The target was shikimate kinase from Arcanobacterium phocae.

Target sequence: MTAIVIIGPDGAGKTTLVAGLETHGYTVADVDTIVAEQLGVSDEDLFTEIPCSQRHVLAGDLIRDLFTDIAAEPETDFAVALPADFFEHEYLSSMVFDAKREARVFVLSLECSVAELVKRLGLFGPRATNIVLPRKELRMWLNERMPQYQKYADWTLDTTGYTLAQMADAVPKHVIMLINSASSPS

Starting minibinder sequence: MSEAERKLEAAVEKLRRDFERTGRFSPELQAELLRVLREEFGLSLEEARRHVRYHMRFIREHYDR

Folding the sequences together gives this model.
Amino acid sequence: MTAIVIIGPDGAGKTTLVAGLETHGYTVADVDTIVAEQLGVSDEDLFTEIPCSQRHVLAGDLIRDLFTDIAAEPETDFAVALPADFFEHEYLSSMVFDAKREARVFVLSLECSVAELVKRLGLFGPRATNIVLPRKELRMWLNERMPQYQKYADWTLDTTGYTLAQMADAVPKHVIMLINSASSPS
Amino acid sequence: MSEAERKLEAAVEKLRRDFERTGRFSPELQAELLRVLREEFGLSLEEARRHVRYHMRFIREHYDR
Repeated sequence: MTAIVIIGPDGAGKTTLVAGLETHGYTVADVDTIVAEQLGVSDEDLFTEIPCSQRHVLAGDLIRDLFTDIAAEPETDFAVALPADFFEHEYLSSMVFDAKREARVFVLSLECSVAELVKRLGLFGPRATNIVLPRKELRMWLNERMPQYQKYADWTLDTTGYTLAQMADAVPKHVIMLINSASSPS
Repeated sequence: MSEAERKLEAAVEKLRRDFERTGRFSPELQAELLRVLREEFGLSLEEARRHVRYHMRFIREHYDR
């Protein structure tokens, strides 16, 4: 069975999708959550208090171990959410491309509009007023990263229109159906 | 651009420059940013904290390489 690798910006729904896939029998890992737990920090502190180099080393070791497990357990349904910046680590990038080439993983990229991400991340003013700087920064950040996500993706899913409830149930079902279709001989 | 937006940009820029120089987020500059968010934009404490953490992460991911 082909493992699902989930990429995309924070706020696009990676954690929620992984949790939904778990309820459908997938063995799951959210790399950021596991690294935060290994370091004994909160999810919030992981990105503000931990140097990027330290976070990347731990994430790399974990991802290598997960991909080893995927290769060793072809009958297990795996779903792995990667850090939003995974492509910044050349070793990790190579592992993802190799796994794709060997048809061991299906890379699902999540995307989401700036307006919806601002909402999900809580970056608006009182009564949903616009604050310019964080929206501008988010747009810059996405423009930098979207070409990288597109480079790795087998399929891109726009989550802008989905509620949290849909991300937790209907979307995982759709993804499972998509993966089963993509793995069928034609 | 409003004066509130100019104050916000200035506070974030101070935090960024200090981070680039020291590798650390100054508690005093974080507090200044928090005050700007609360006083100029009327954010609750919790809302302002989310913004501060967002800017800190943006800075770290662009300047902590």

All structures and changes in binding described here were predicted by computation, and none was measured.

The first step, L43F/R60A, gave a large predicted loss of binding. In a binder loop, Phe43 touched the same target residues as the leucine had: Gly125, Pro126 and Ile131. On helix 3, Arg60 had hydrogen-bonded to the backbone of the target's Thr48 and lain against Ile50 and Cys52, whereas alanine only grazed Phe47. The binder's Glu61 and Arg65 each lost a salt bridge too. Shortening the arginine was the likelier cause, though the swaps were not separated.

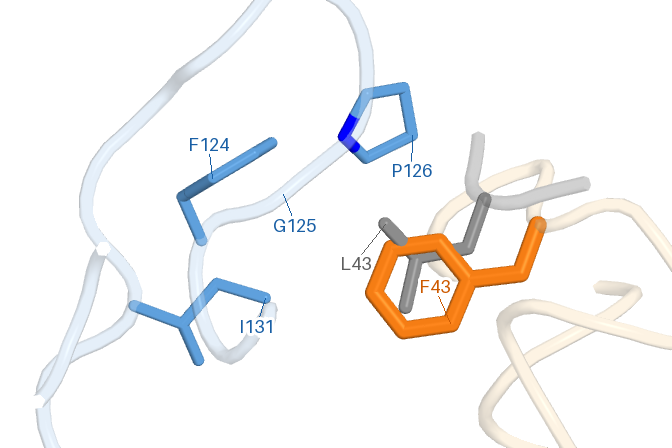
L43F beside the target's Gly125, Pro126 and Ile131, with the old side chain gray, the new one orange and target residues blue. Throughout, dashed lines are the polar contacts of just the one model drawn; the text goes by what most predictions agree on, which may be fewer bonds.

Next, E5W/E61T was predicted to diminish binding sharply. Glu5, on binder helix 1, had hydrogen-bonded to the backbone of the target's Val132; tryptophan instead leaned on Ile131 and Leu133. Glu61, on helix 3, had formed salt bridges with the target's Arg55 and Arg145, which the short, neutral threonine could not replace. Either missing carboxylate might have been responsible.

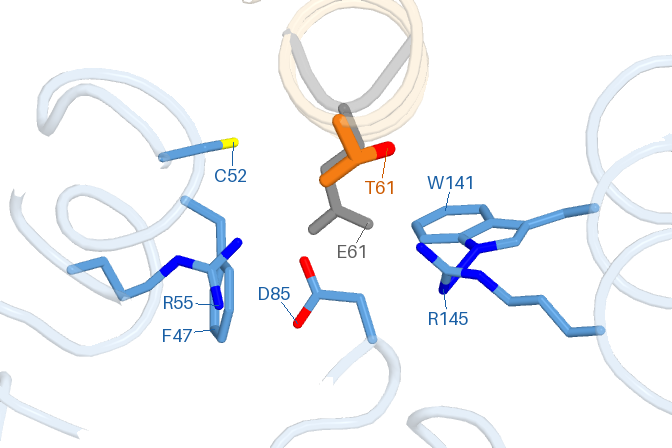
E61T with the target's Arg55, Asp85, Trp141 and Arg145.

Y54F brought a predicted gain. On binder helix 3, Tyr54 had sat among the target's Leu123, Pro134, Glu137 and Trp141, hydrogen-bonding to the backbone of Pro134 and Leu138. Phenylalanine gave up those bonds, kept the packing and added Leu138 to it. This largely nonpolar pocket seemed to prefer a plain ring, perhaps because burying a hydroxyl cost more than its bonds repaid. The variant became the parent, the design on which further swaps were made.

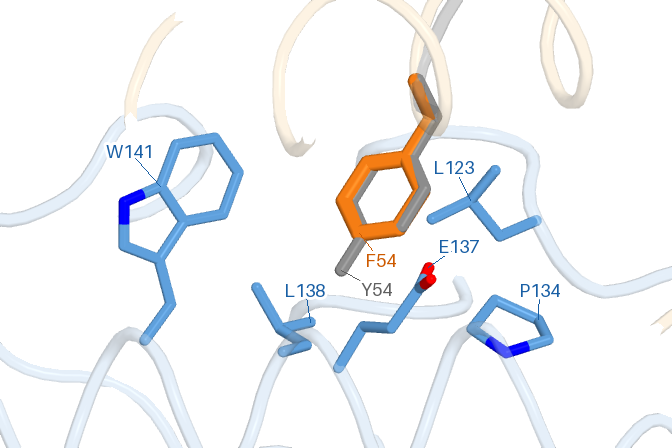
Y54F among the target's Leu123, Pro134, Glu137, Leu138 and Trp141.

With E5L alone, the predicted loss was large. Leucine could not hydrogen-bond to the target's Val132 and only brushed Leu133. The binder's Glu9 and Val12 also lost touch with Leu133, and its Phe41 with Ile131. Although this stretch of the target was hydrophobic, the glutamate's bond to its backbone appeared to hold the surrounding contacts in place.

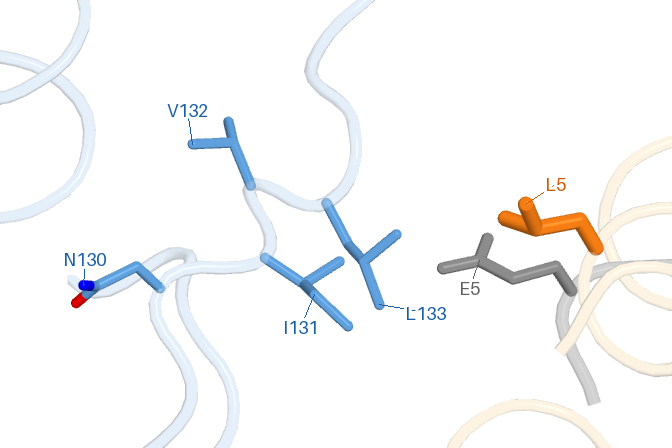
E5L next to the target's Ile131, Val132 and Leu133.

H51F was predicted to diminish binding. His51, on binder helix 3, had rested against the target's Leu123, and phenylalanine reached Ile131 and Pro134 as well. More nonpolar contact would ordinarily look helpful, so the contacts did not explain the result. The parent kept its histidine.

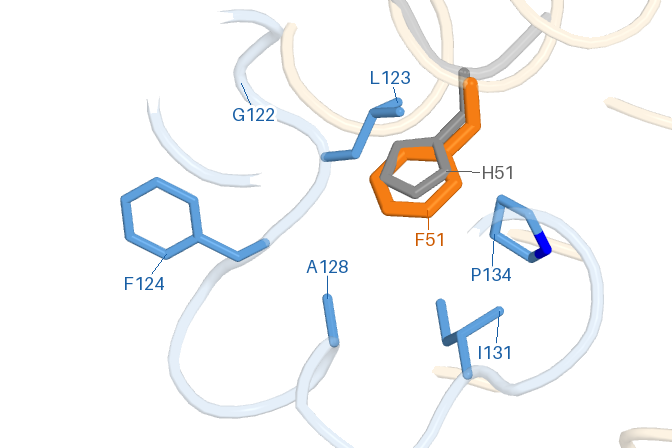
H51F near the target's Leu123, Ile131 and Pro134.

The step F41H/E47L left predicted binding about the same. On binder helix 2, histidine took over the phenylalanine's contact with the target's Ile131. On helix 3, Leu47 met the target's Gly122 and Phe124, where the glutamate had no lasting partner, and the binder's His51 gained a hydrogen bond to the backbone of Phe124. The swaps may have been minor or may have offset each other, and neither was kept.

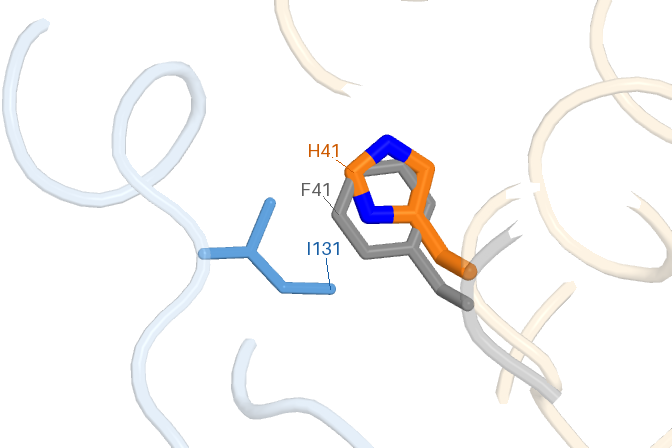
F41H beside the target's Ile131.

A large predicted loss followed R50E/F58M, both on binder helix 3. Position 50 only skimmed the target's Leu121, Gly122 and Leu123 with either charge. Phe58, however, had covered the target's Glu137, Met140 and Trp141, and methionine retained just Trp141. The binder's Phe54 and Arg57 also came away from that tryptophan. A broad ring at 58 plausibly supported the whole cluster, but the charge reversal could have contributed.

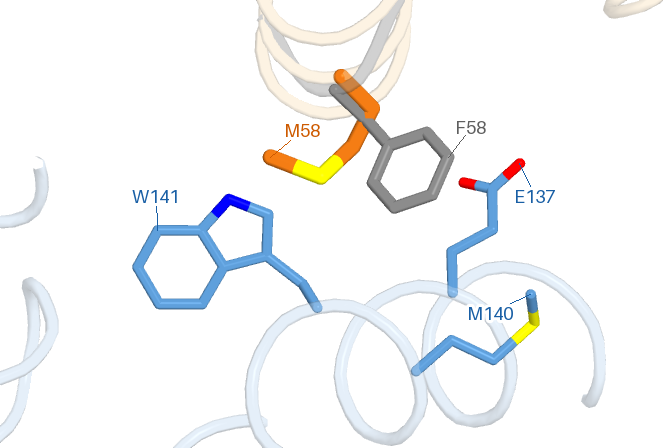
F58M with the target's Glu137, Met140 and Trp141.

For L8F/R57Q, the prediction was a loss. On binder helix 3, Gln57 stayed against the target's Phe47 and Trp141, but the arginine's salt bridge to Asp10 became a neutral hydrogen bond. On helix 1, Leu8 had touched the target's Leu133, while the bulkier phenylalanine met Ile131 and Val132. Nearby contacts shifted, and the binder's Glu5 lost its bond to Val132. The ring may have displaced helix 1, though this step could not apportion the loss.

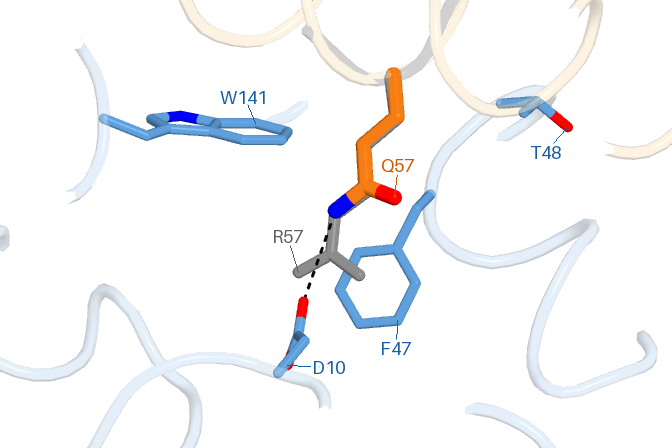
R57Q near the target's Asp10, Phe47 and Trp141.

L8A/H55F was predicted to diminish binding greatly. Binder Ala8 still reached the target's Leu133. On helix 3, His55 had touched Leu133 and Pro134 and hydrogen-bonded to the target's Glu137; phenylalanine lay against Pro134 and Glu137 but had no polar group for that bond. The binder's Glu5 again lost its backbone bond, and Val12 left Leu133. Both swaps could have loosened the hold on this segment.

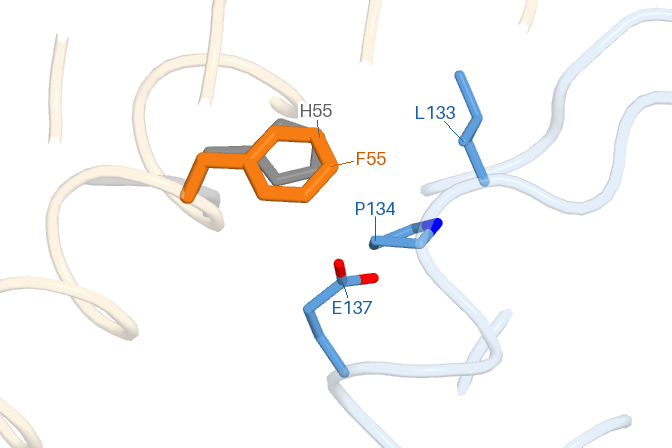
H55F beside the target's Leu133, Pro134 and Glu137.

R57M made little predicted difference, and the parent stayed. Methionine kept the contact with the target's Phe47 but gave up Trp141 and the salt bridge to Asp10, while the binder's His51 picked up a bond to the target's Phe124 backbone. The salt bridge therefore looked dispensable, which cast more suspicion on Phe8 in the earlier L8F/R57Q pair.

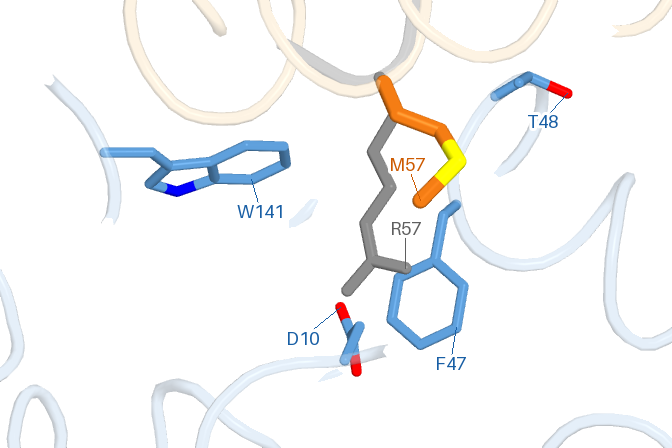
R57M with the target's Asp10, Phe47 and Trp141.

R50E/E61K produced a large predicted loss. The variant could not be placed reliably on the target, so its contacts were unknown. In the parent, binder Arg50 had been marginal to the interface, while Glu61 had paired with the target's Arg55 and Arg145. A lysine there would presumably be repelled by both, although R50E, present in an earlier loss too, could not be cleared.

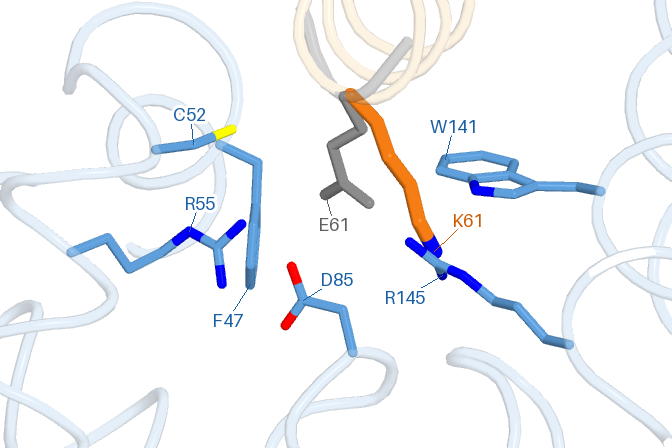
E61K, laid onto the parent's pose, near the target's Arg55, Asp85 and Arg145.

L37Y/D64E was predicted to boost binding. On binder helix 2, Leu37 had made no consistent target contact, but tyrosine reached Ile131. In the binder's tail, Asp64 had hydrogen-bonded to the backbone of the target's Cys52. The longer glutamate kept that bond, added one to the backbone of Ser53 and settled against Pro51 and Cys52. The binder's Arg60 traded packing at Thr48 for Pro51. Extra reach at either end of the interface might have helped, and both swaps entered the new parent.

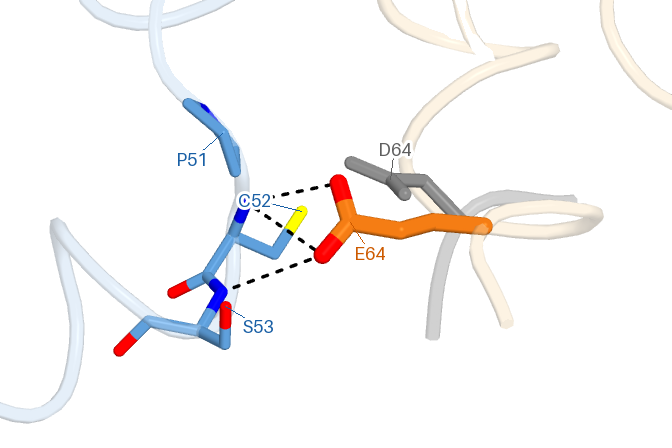
D64E alongside the target's Pro51, Cys52 and Ser53.

After Y63W/E64D, predicted binding was essentially unchanged. Binder position 63, on helix 3, had no steady target partner with either ring. Restoring Asp64 left it only the bond to the target's Cys52 backbone. This hinted that Tyr37 had mattered more in the preceding gain, but Trp63 and small contact shifts elsewhere blurred the comparison. The parent kept Tyr63 and Glu64.

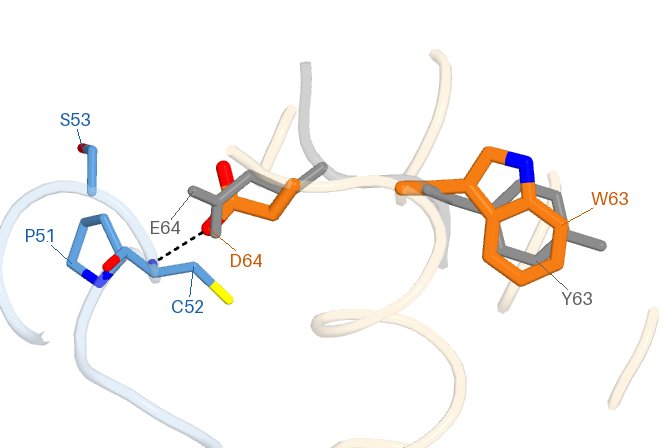
The Y63W/E64D step, with the target's Pro51, Cys52 and Ser53.

E5Y gave a steep predicted loss. Tyrosine still touched the target's Val132 but made no hydrogen bond to its backbone, and the binder's Glu9 lost Leu133. As with leucine, nonpolar contact apparently could not stand in for a well-placed carboxylate, which can accept a bond from a backbone amide.

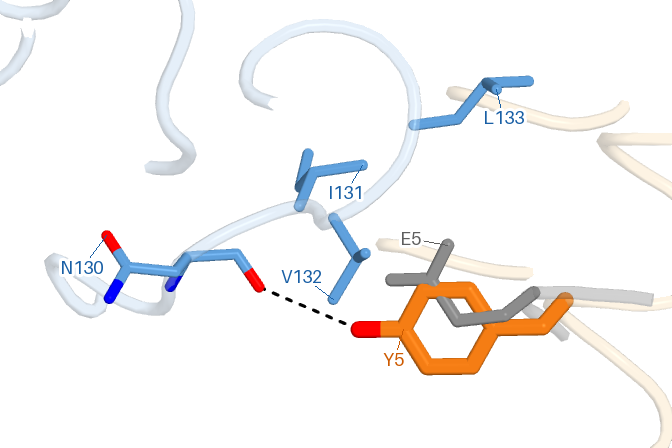
E5Y near the target's Ile131, Val132 and Leu133.

The pair E5K/E61M was predicted to diminish binding substantially. Binder Lys5 found no stable target contact, and Glu9 again came off the target's Leu133. Met61 lay against the target's Asp85 and Trp141, removing the like-charge pairing with Asp85 but also the salt bridges to Arg55 and Arg145. Since single swaps at position 5 had already caused large predicted losses, the cost of Met61 itself remained uncertain.

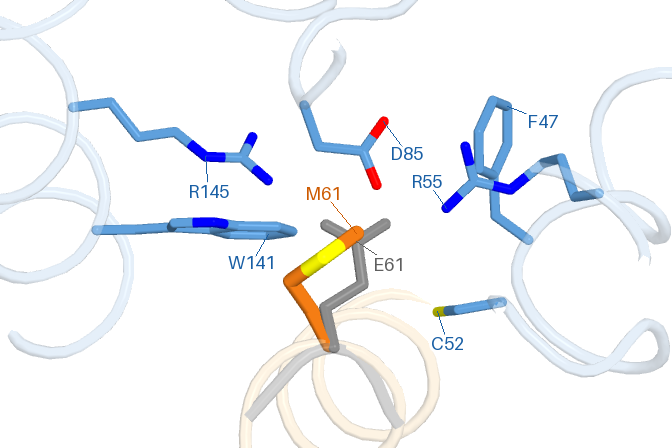
E61M among the target's Arg55, Asp85, Trp141 and Arg145.

The best design was thus the parent carrying L37Y/Y54F/D64E, with a confidently modelled interface and a large predicted gain over the start.

Its sequence: MSEAERKLEAAVEKLRRDFERTGRFSPELQAELLRVYREEFGLSLEEARRHVRFHMRFIREHYER

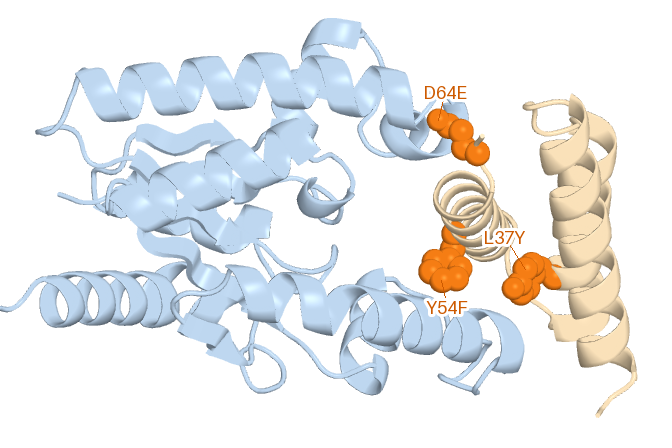
The whole final complex, with the target pale blue, the binder pale orange and side chains that differ from the start as orange spheres.

For this target, the predictions favored a binder that held the Ile131 to Pro134 segment with both a polar anchor and fitted nonpolar contacts. The clearest requirement was binder Glu5, bonded to the Val132 backbone; nonpolar, aromatic and positive replacements all came with large predicted losses. Binder Leu8, Glu9 and Val12 lay on the target's Leu133, and Tyr37 and Phe41 on Ile131. Making position 8 larger or smaller looked risky, though each was tried only in a pair.

On binder helix 3, the predictions favored phenylalanine over tyrosine at 54, in the pocket by the target's Leu138 and Trp141, and histidine over phenylalanine at 51. Paired swaps gave weaker support for a polar His55 facing the target's Glu137, an aromatic Phe58 against Trp141, a long Arg60 reaching the Thr48 backbone and an acidic Glu61 between Arg55 and Arg145. Positions 57, 63 and 64 seemed more forgiving. The changes to avoid were reversing the charge at 61, trimming side chains that spanned target surface, and trading the hydrogen bonds at 5 and 55 for hydrophobic bulk.